User: The target is a Pseudomonas TrbM/KikA/MpfK family conjugal transfer protein.

Target sequence: MKFNRVIAGAMLAGLFALPMPSWADDPCEVTLCMWGAFNGVRPSECSSSYKKYFSIIKKKRGKIRWDQTADAREQYLSKCPTAEKDPINKIQSKFGKALG

Starting minibinder: SAERLLRLAAKIFLGLVVQALRRQNGRNREEAEQAVEEIEEVLREALKNGDPAEFRRFLKGFAKETSGDEVWAFLIKILRALDERNRRRRRR

This is the structural model for those sequences.
């Protein structure tokens, strides 16, 4: 079997070993992409990360609760252990209460 | 994936470098283009080897020359985390 190393490598990459959606599930990737967006750099590879970040919405009775939405977005970005507070605060100041 | 995160970090870094160099006057345009080409080569080699440590070391040198802007510091921390993640995976 000549695929053992390739299969192990793909399995260790993690993202393709699980049934995952087409958008990003890694908080570090989303944080990195949103930091780029804050600084005006939006590579196309970040499209799934933008979809993930902006899909985090808290609603009550069909209305968006923007304070709770921003808090949920911040909590998600903070799951990345290397995400610093200052970059996250800047991202949230621009995008935390936005739809896109 | 660690490889995808490395590629994204590289693309975002390159875009930030291009923006910073575009703030220079037109005299520096050729220097900016050559700097971008050199950075692309370093990134290509780092991606080929799958080793974020070389890219992280390059970023640290670049950050020192540009006054250690907060913009670069976050990228360096992401790359350090990827390097540590690769080392832990080798132990599995």

Model: None of these binders has been made or tested, so all structures and outcomes are predictions.

User: Binder Ile12 touches target Leu32, Gly36 and Pro43; binder Lys77 forms a salt bridge with target Glu84. Predict how Ile12→Val with Lys77→Asn affects complex formation.

Model: It is predicted to be favoured, making this variant the template. Val12 keeps Leu32 and Pro43, and Asn77 hydrogen-bonds to Glu84, so a smaller hydrophobe and a neutral donor apparently suffice.

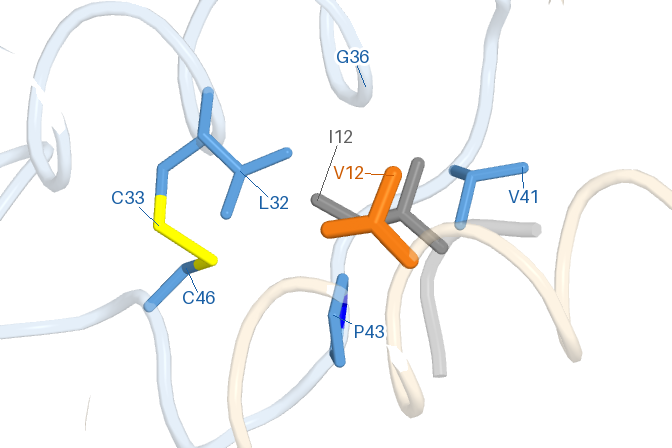
Ile12→Val near target Leu32, Gly36 and Pro43, with the old side chain gray, the new orange and the target blue. Dashes in these pictures mark polar contacts in a single prediction; the text goes by what most predictions agree on, which may be fewer bonds.

User: Arg4 pairs with target Glu29, Gln19 meets Gly40 and Val41, and Phe74 contacts Thr31, Leu32, Trp35, Ala83 and Pro87. Which way do Arg4→Lys, Gln19→Tyr and Phe74→Met push binding?

Model: Sharply downward, in the prediction. Met74 keeps most contacts, but Lys4 and Tyr19 only graze the target. Losing the Glu29 salt bridge and Gly40 backbone hydrogen bond may explain it.

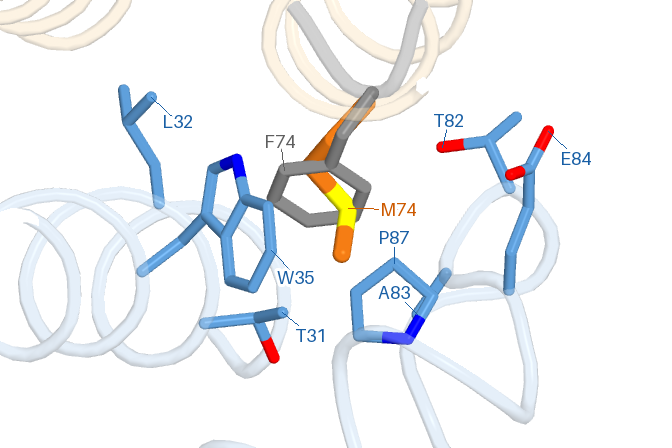
Phe74→Met near target Thr31, Trp35 and Pro87.

User: So if I introduce Arg4→Met and Phe74→Arg at those same sites, does binding go down?

Model: Yes, predicted binding drops steeply, with no reliable placement on the target. Methionine cannot form the salt bridge, and arginine probably suits the nonpolar patch poorly.

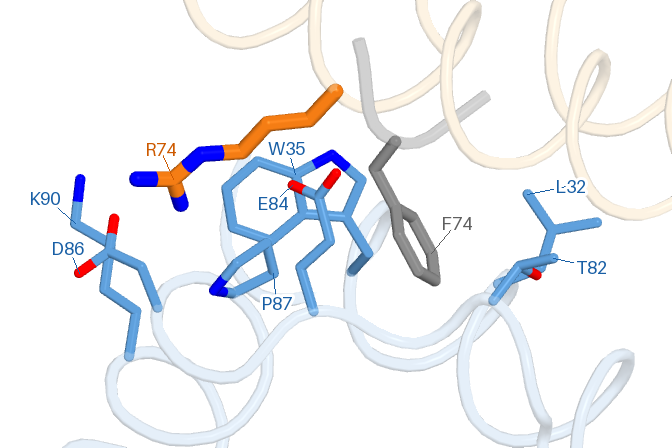
Phe74→Arg overlaid on the earlier pose, near target Leu32, Trp35 and Pro87.

User: Gly50 has no lasting target contact, Phe74 covers the Trp35 patch, and Ile78 touches target Cys28. With Gly50→Asn, Phe74→Leu and Ile78→Met, is binding tightened or loosened?

Model: Tightened, the prediction suggests, and this becomes the template. Leu74 keeps only Trp35, but Met78 reaches Cys28, Thr31 and Leu32, and binder Leu75 gains Leu32. Neighbours seem to share the phenylalanine's former job.

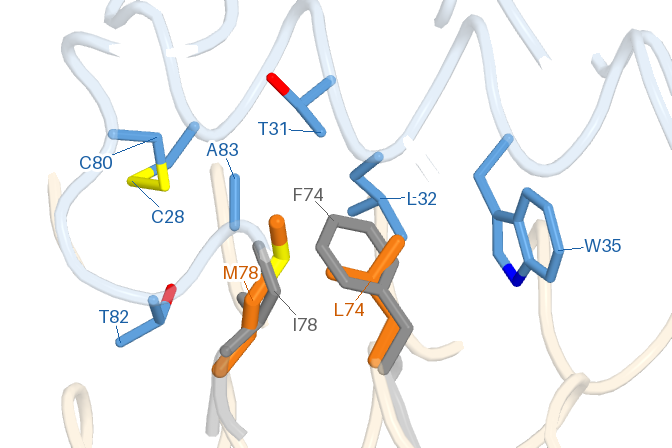
Phe74→Leu and Ile78→Met near target Cys28, Thr31, Leu32 and Trp35.

User: Ala9 brushes target Leu32; Leu16 rests against Asn39 and Val41. Categorise Ala9→Leu with Leu16→Asn: affinity-enhancing, reducing or neutral?

Model: Strongly affinity-reducing, as modelled. Leu9 gains Leu32, but Asn16 hardly reaches its partners, and the binder shifts, breaking its Glu70 salt bridge to target Lys90. Position 16 probably needs a hydrophobe, though Leu9 could also displace the helix.

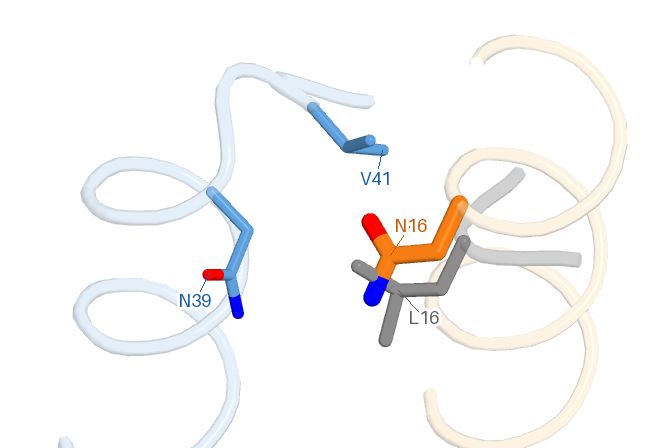
Leu16→Asn near target Asn39 and Val41, with the old binder overlaid on the new pose.

User: Leu8 contacts target Glu29 and Glu45, Leu74 contacts Trp35, and Leu75 contacts Leu32. Would a variant with Leu8→Ile, Leu74→Val and Leu75→Glu improve on the template?

Model: No, a large predicted setback. The binder docks differently; Ile8 adds target Cys33, but positions 74 and 75 disengage. Valine may be too short, and glutamate too polar beside Leu32.

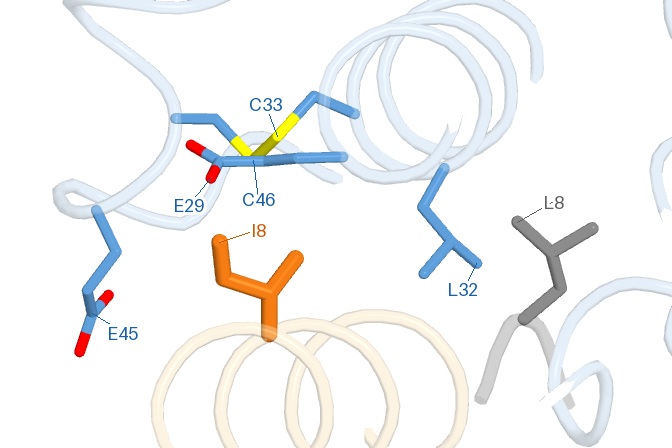
Leu8→Ile near target Glu29, Cys33 and Glu45, with the old binder overlaid on the new pose.

User: Lys11 touches target Pro43 and pairs with Glu45, Val71's backbone hydrogen-bonds to Trp35, and Arg80 and Arg91 lack stable target contacts. What do Lys11→Ile, Val71→Lys, Arg80→Gln and Arg91→Ala do to complex formation?

Model: They are predicted to favour it, and all enter the template. Ile11 retains both partners without the salt bridge, while Lys71 keeps the backbone bond and lies against Trp35 and Asn39. That extra packing may help, though no mutation is isolated.

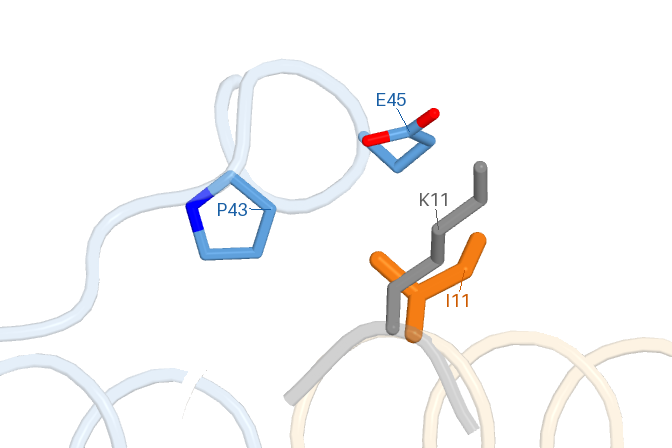
Lys11→Ile near target Pro43 and Glu45.

User: Glu70 pairs with target Lys90 near Asp86, Asn77 bonds to Glu84, and Met78 covers Cys28, Thr31 and Leu32. In which direction do Glu70→Lys, Asn77→Asp and Met78→Ala push binding?

Model: Far downward, by prediction. Lys70 loses the salt bridge and only skims Asp86, Asp77 faces Glu84's like charge, and Ala78 is out of reach. Each plausibly contributes.

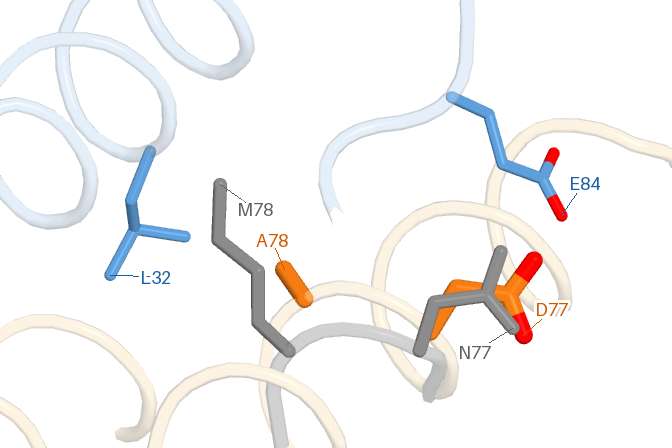
Met78→Ala and Asn77→Asp near target Leu32 and Glu84, with the old binder overlaid on the new pose.

User: Leu5 sits against target Cys28 and Glu29; Arg7 has no regular partner there. If I introduce Leu5→Trp and Arg7→Asn, does binding fall?

Model: Yes, it is expected to fall heavily, and no dependable docking emerges. Tryptophan may be too bulky for leucine's place.

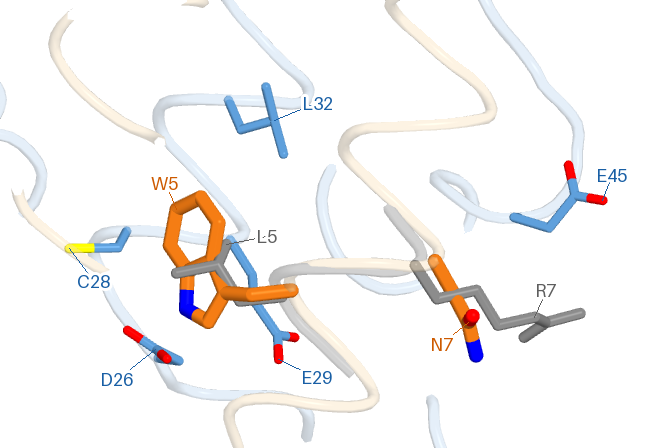
Leu5→Trp and Arg7→Asn overlaid on the earlier pose, near target Cys28, Glu29 and Leu32.

User: Arg4 pairs with target Glu29, while Val12, Leu75 and, faintly, Ala9 touch Leu32. Do Arg4→Glu, Ala9→Glu, Val12→Gln and Leu75→Ile tighten or loosen binding?

Model: They loosen it greatly in the model, leaving the binder's position uncertain. Glu4 would likely repel Glu29, and Glu9 and Gln12 would surround Leu32 with polar groups.

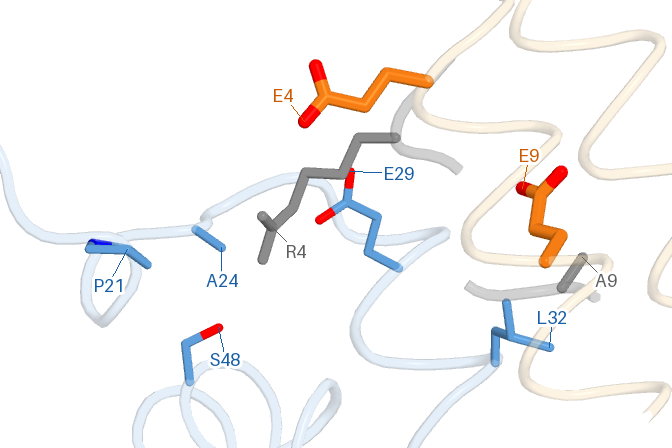
Arg4→Glu and Ala9→Glu overlaid on the earlier pose, near target Glu29 and Leu32.

User: Ile11 contacts target Pro43 and Glu45; Gln19 touches Val41 and bonds to Asn39's backbone; Ala2 and Ile76 have no steady target partners. How would you categorise Ala2→Pro, Ile11→Pro, Gln19→Leu and Ile76→Val?

Model: As markedly reducing predicted affinity. Pro11 keeps its contacts, but proline probably strains the helix. Leu19 meets Gly40 and Val41 without the hydrogen bond, and binder Leu5 loses target Cys28.

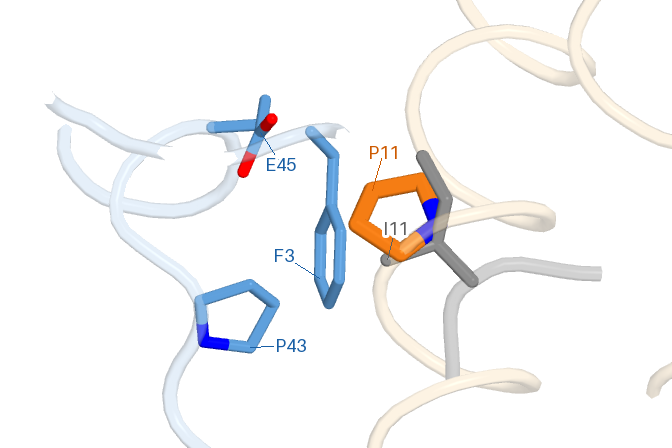
Ile11→Pro near target Pro43 and Glu45.

User: Ile11 meets target Pro43 and Glu45, Glu70 pairs with Lys90, and Asn77 bonds to Glu84. Would Ile11→Val, Glu70→Leu and Asn77→Asp be an improvement?

Model: No, a predicted setback. Val11 keeps both contacts. Leu70 touches Trp35, Asp86 and Lys90 but forfeits the salt bridge, and Asp77 again sits beside Glu84, so poorer charge matching is a likely cause.

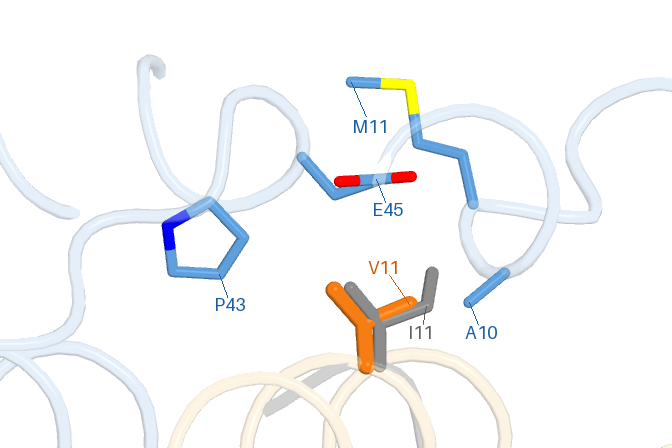
Ile11→Val near target Pro43 and Glu45, with the old binder overlaid on the new pose.

User: Leu16 contacts target Asn39 and Val41; loop residue Ser67 has no lasting target contact. Predict the effect of Leu16→Met and Ser67→Gly on complex formation.

Model: The prediction favours it, so this is the new template. Met16 keeps both partners as the binder shifts; its Leu74 gains target Thr31, while its Gln19 loses the Asn39 bond. A flexible hydrophobe or a freer loop may improve the fit.

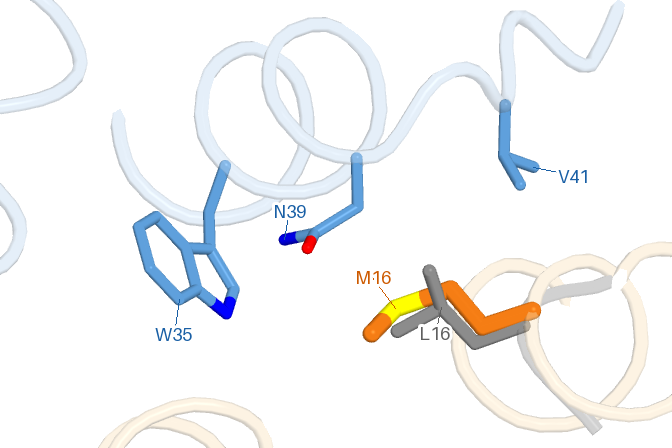
Leu16→Met near target Trp35, Asn39 and Val41, with the old binder overlaid on the new pose.

User: Binder Ala2, Phe62 and Glu65 lack consistent target contacts. Which way do Ala2→Pro, Phe62→Val and Glu65→Val push binding?

Model: Downward, as computed. The binder shifts and its Lys71 regains packing with target Trp35, so contacts don't explain the loss. Valine, a poor helix former, might weaken the binder's third helix.

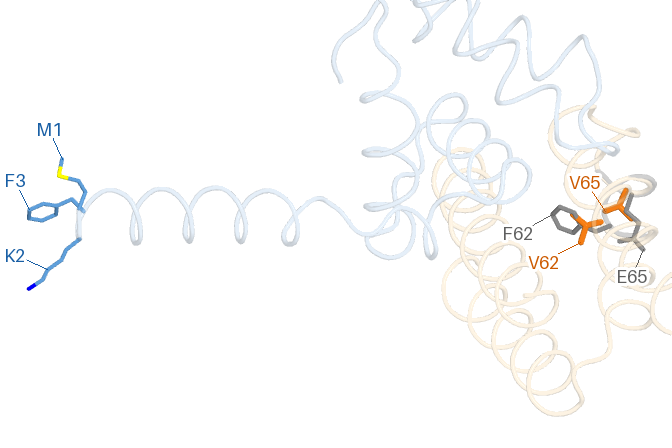
Glu65→Val and Phe62→Val, with target Met1, Lys2 and Phe3.

User: Leu8 touches target Glu29 and Glu45, and Leu74 touches Thr31 and Trp35; Val18 and Arg22 have no settled partners there. With Leu8→Trp, Val18→Leu, Arg22→Ser and Leu74→Ala, does binding go down?

Model: Yes, the predicted drop is large, with no trustworthy bound arrangement. Trp8 may crowd the interface, while Ala74 probably cannot reach Trp35.

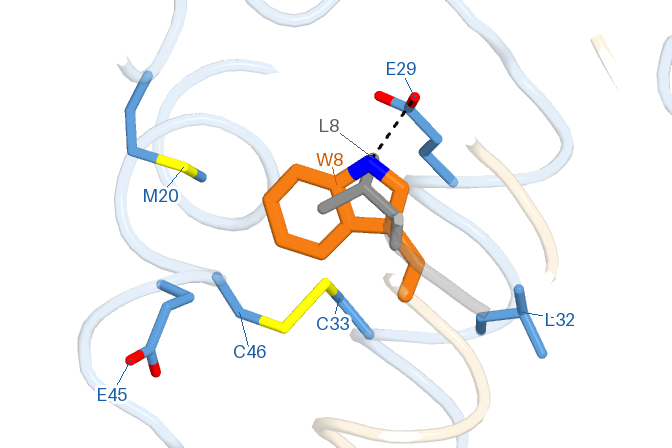
Leu8→Trp near target Glu29, Cys33 and Glu45.

User: Neither Ala2 nor loop residue Asp69 consistently touches the target. With Ala2→Pro and Asp69→Pro, is binding tightened or loosened?

Model: Seemingly neither, by prediction, so the template stays. The binder shifts, but neither proline engages the target. Proline is probably easier to accommodate at a helix start or in a loop.

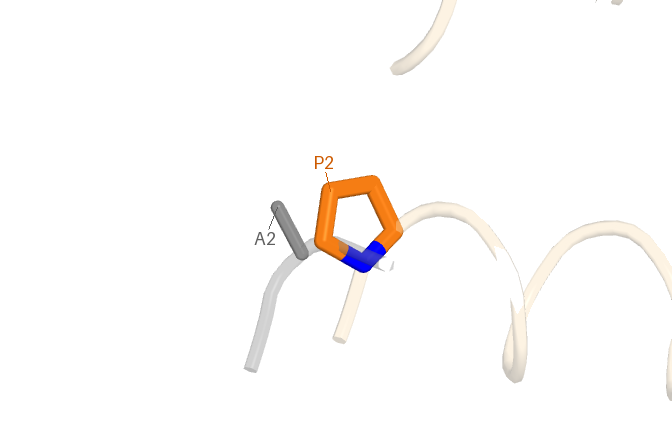
Ala2→Pro, with no target residue close enough to draw.

User: Which design comes out best, and what does this target want?

Model: The template from Leu16→Met with Ser67→Gly, which has a confidently modelled interface and far better predicted binding than the start.

Its sequence: SAERLLRLAAIVFLGMVVQALRRQNGRNREEAEQAVEEIEEVLREALKNNDPAEFRRFLKGFAKETGGDEKWALLINMLQALDERNRRRRAR

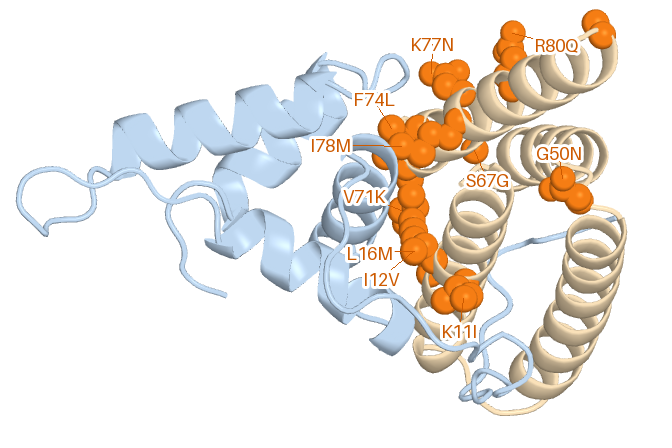
The final complex, with the target pale blue, the binder pale orange and side chains changed from the start as orange spheres.

Mutations came in groups, so individual preferences are inferences. The predictions favour medium-sized hydrophobes on the binder's first and fourth helices. Leu5, Val12, Leu74, Leu75 and Met78 cover target Cys28, Thr31, Leu32 and Trp35, while Leu8, Ile11 and Met16 extend across Glu29, Glu45, Pro43, Asn39 and Val41.

They also favour matched polar partners: binder Arg4 with target Glu29, Glu70 with Lys90, Asn77 with Glu84, Gln19 with the backbone around Gly40, and Lys71's backbone with Trp35.

They disfavour variants with tryptophan at binder position 5 or 8, short side chains at 74 or 78, polar groups facing target Leu32, acids facing Glu29 or Glu84, or proline in mid-helix.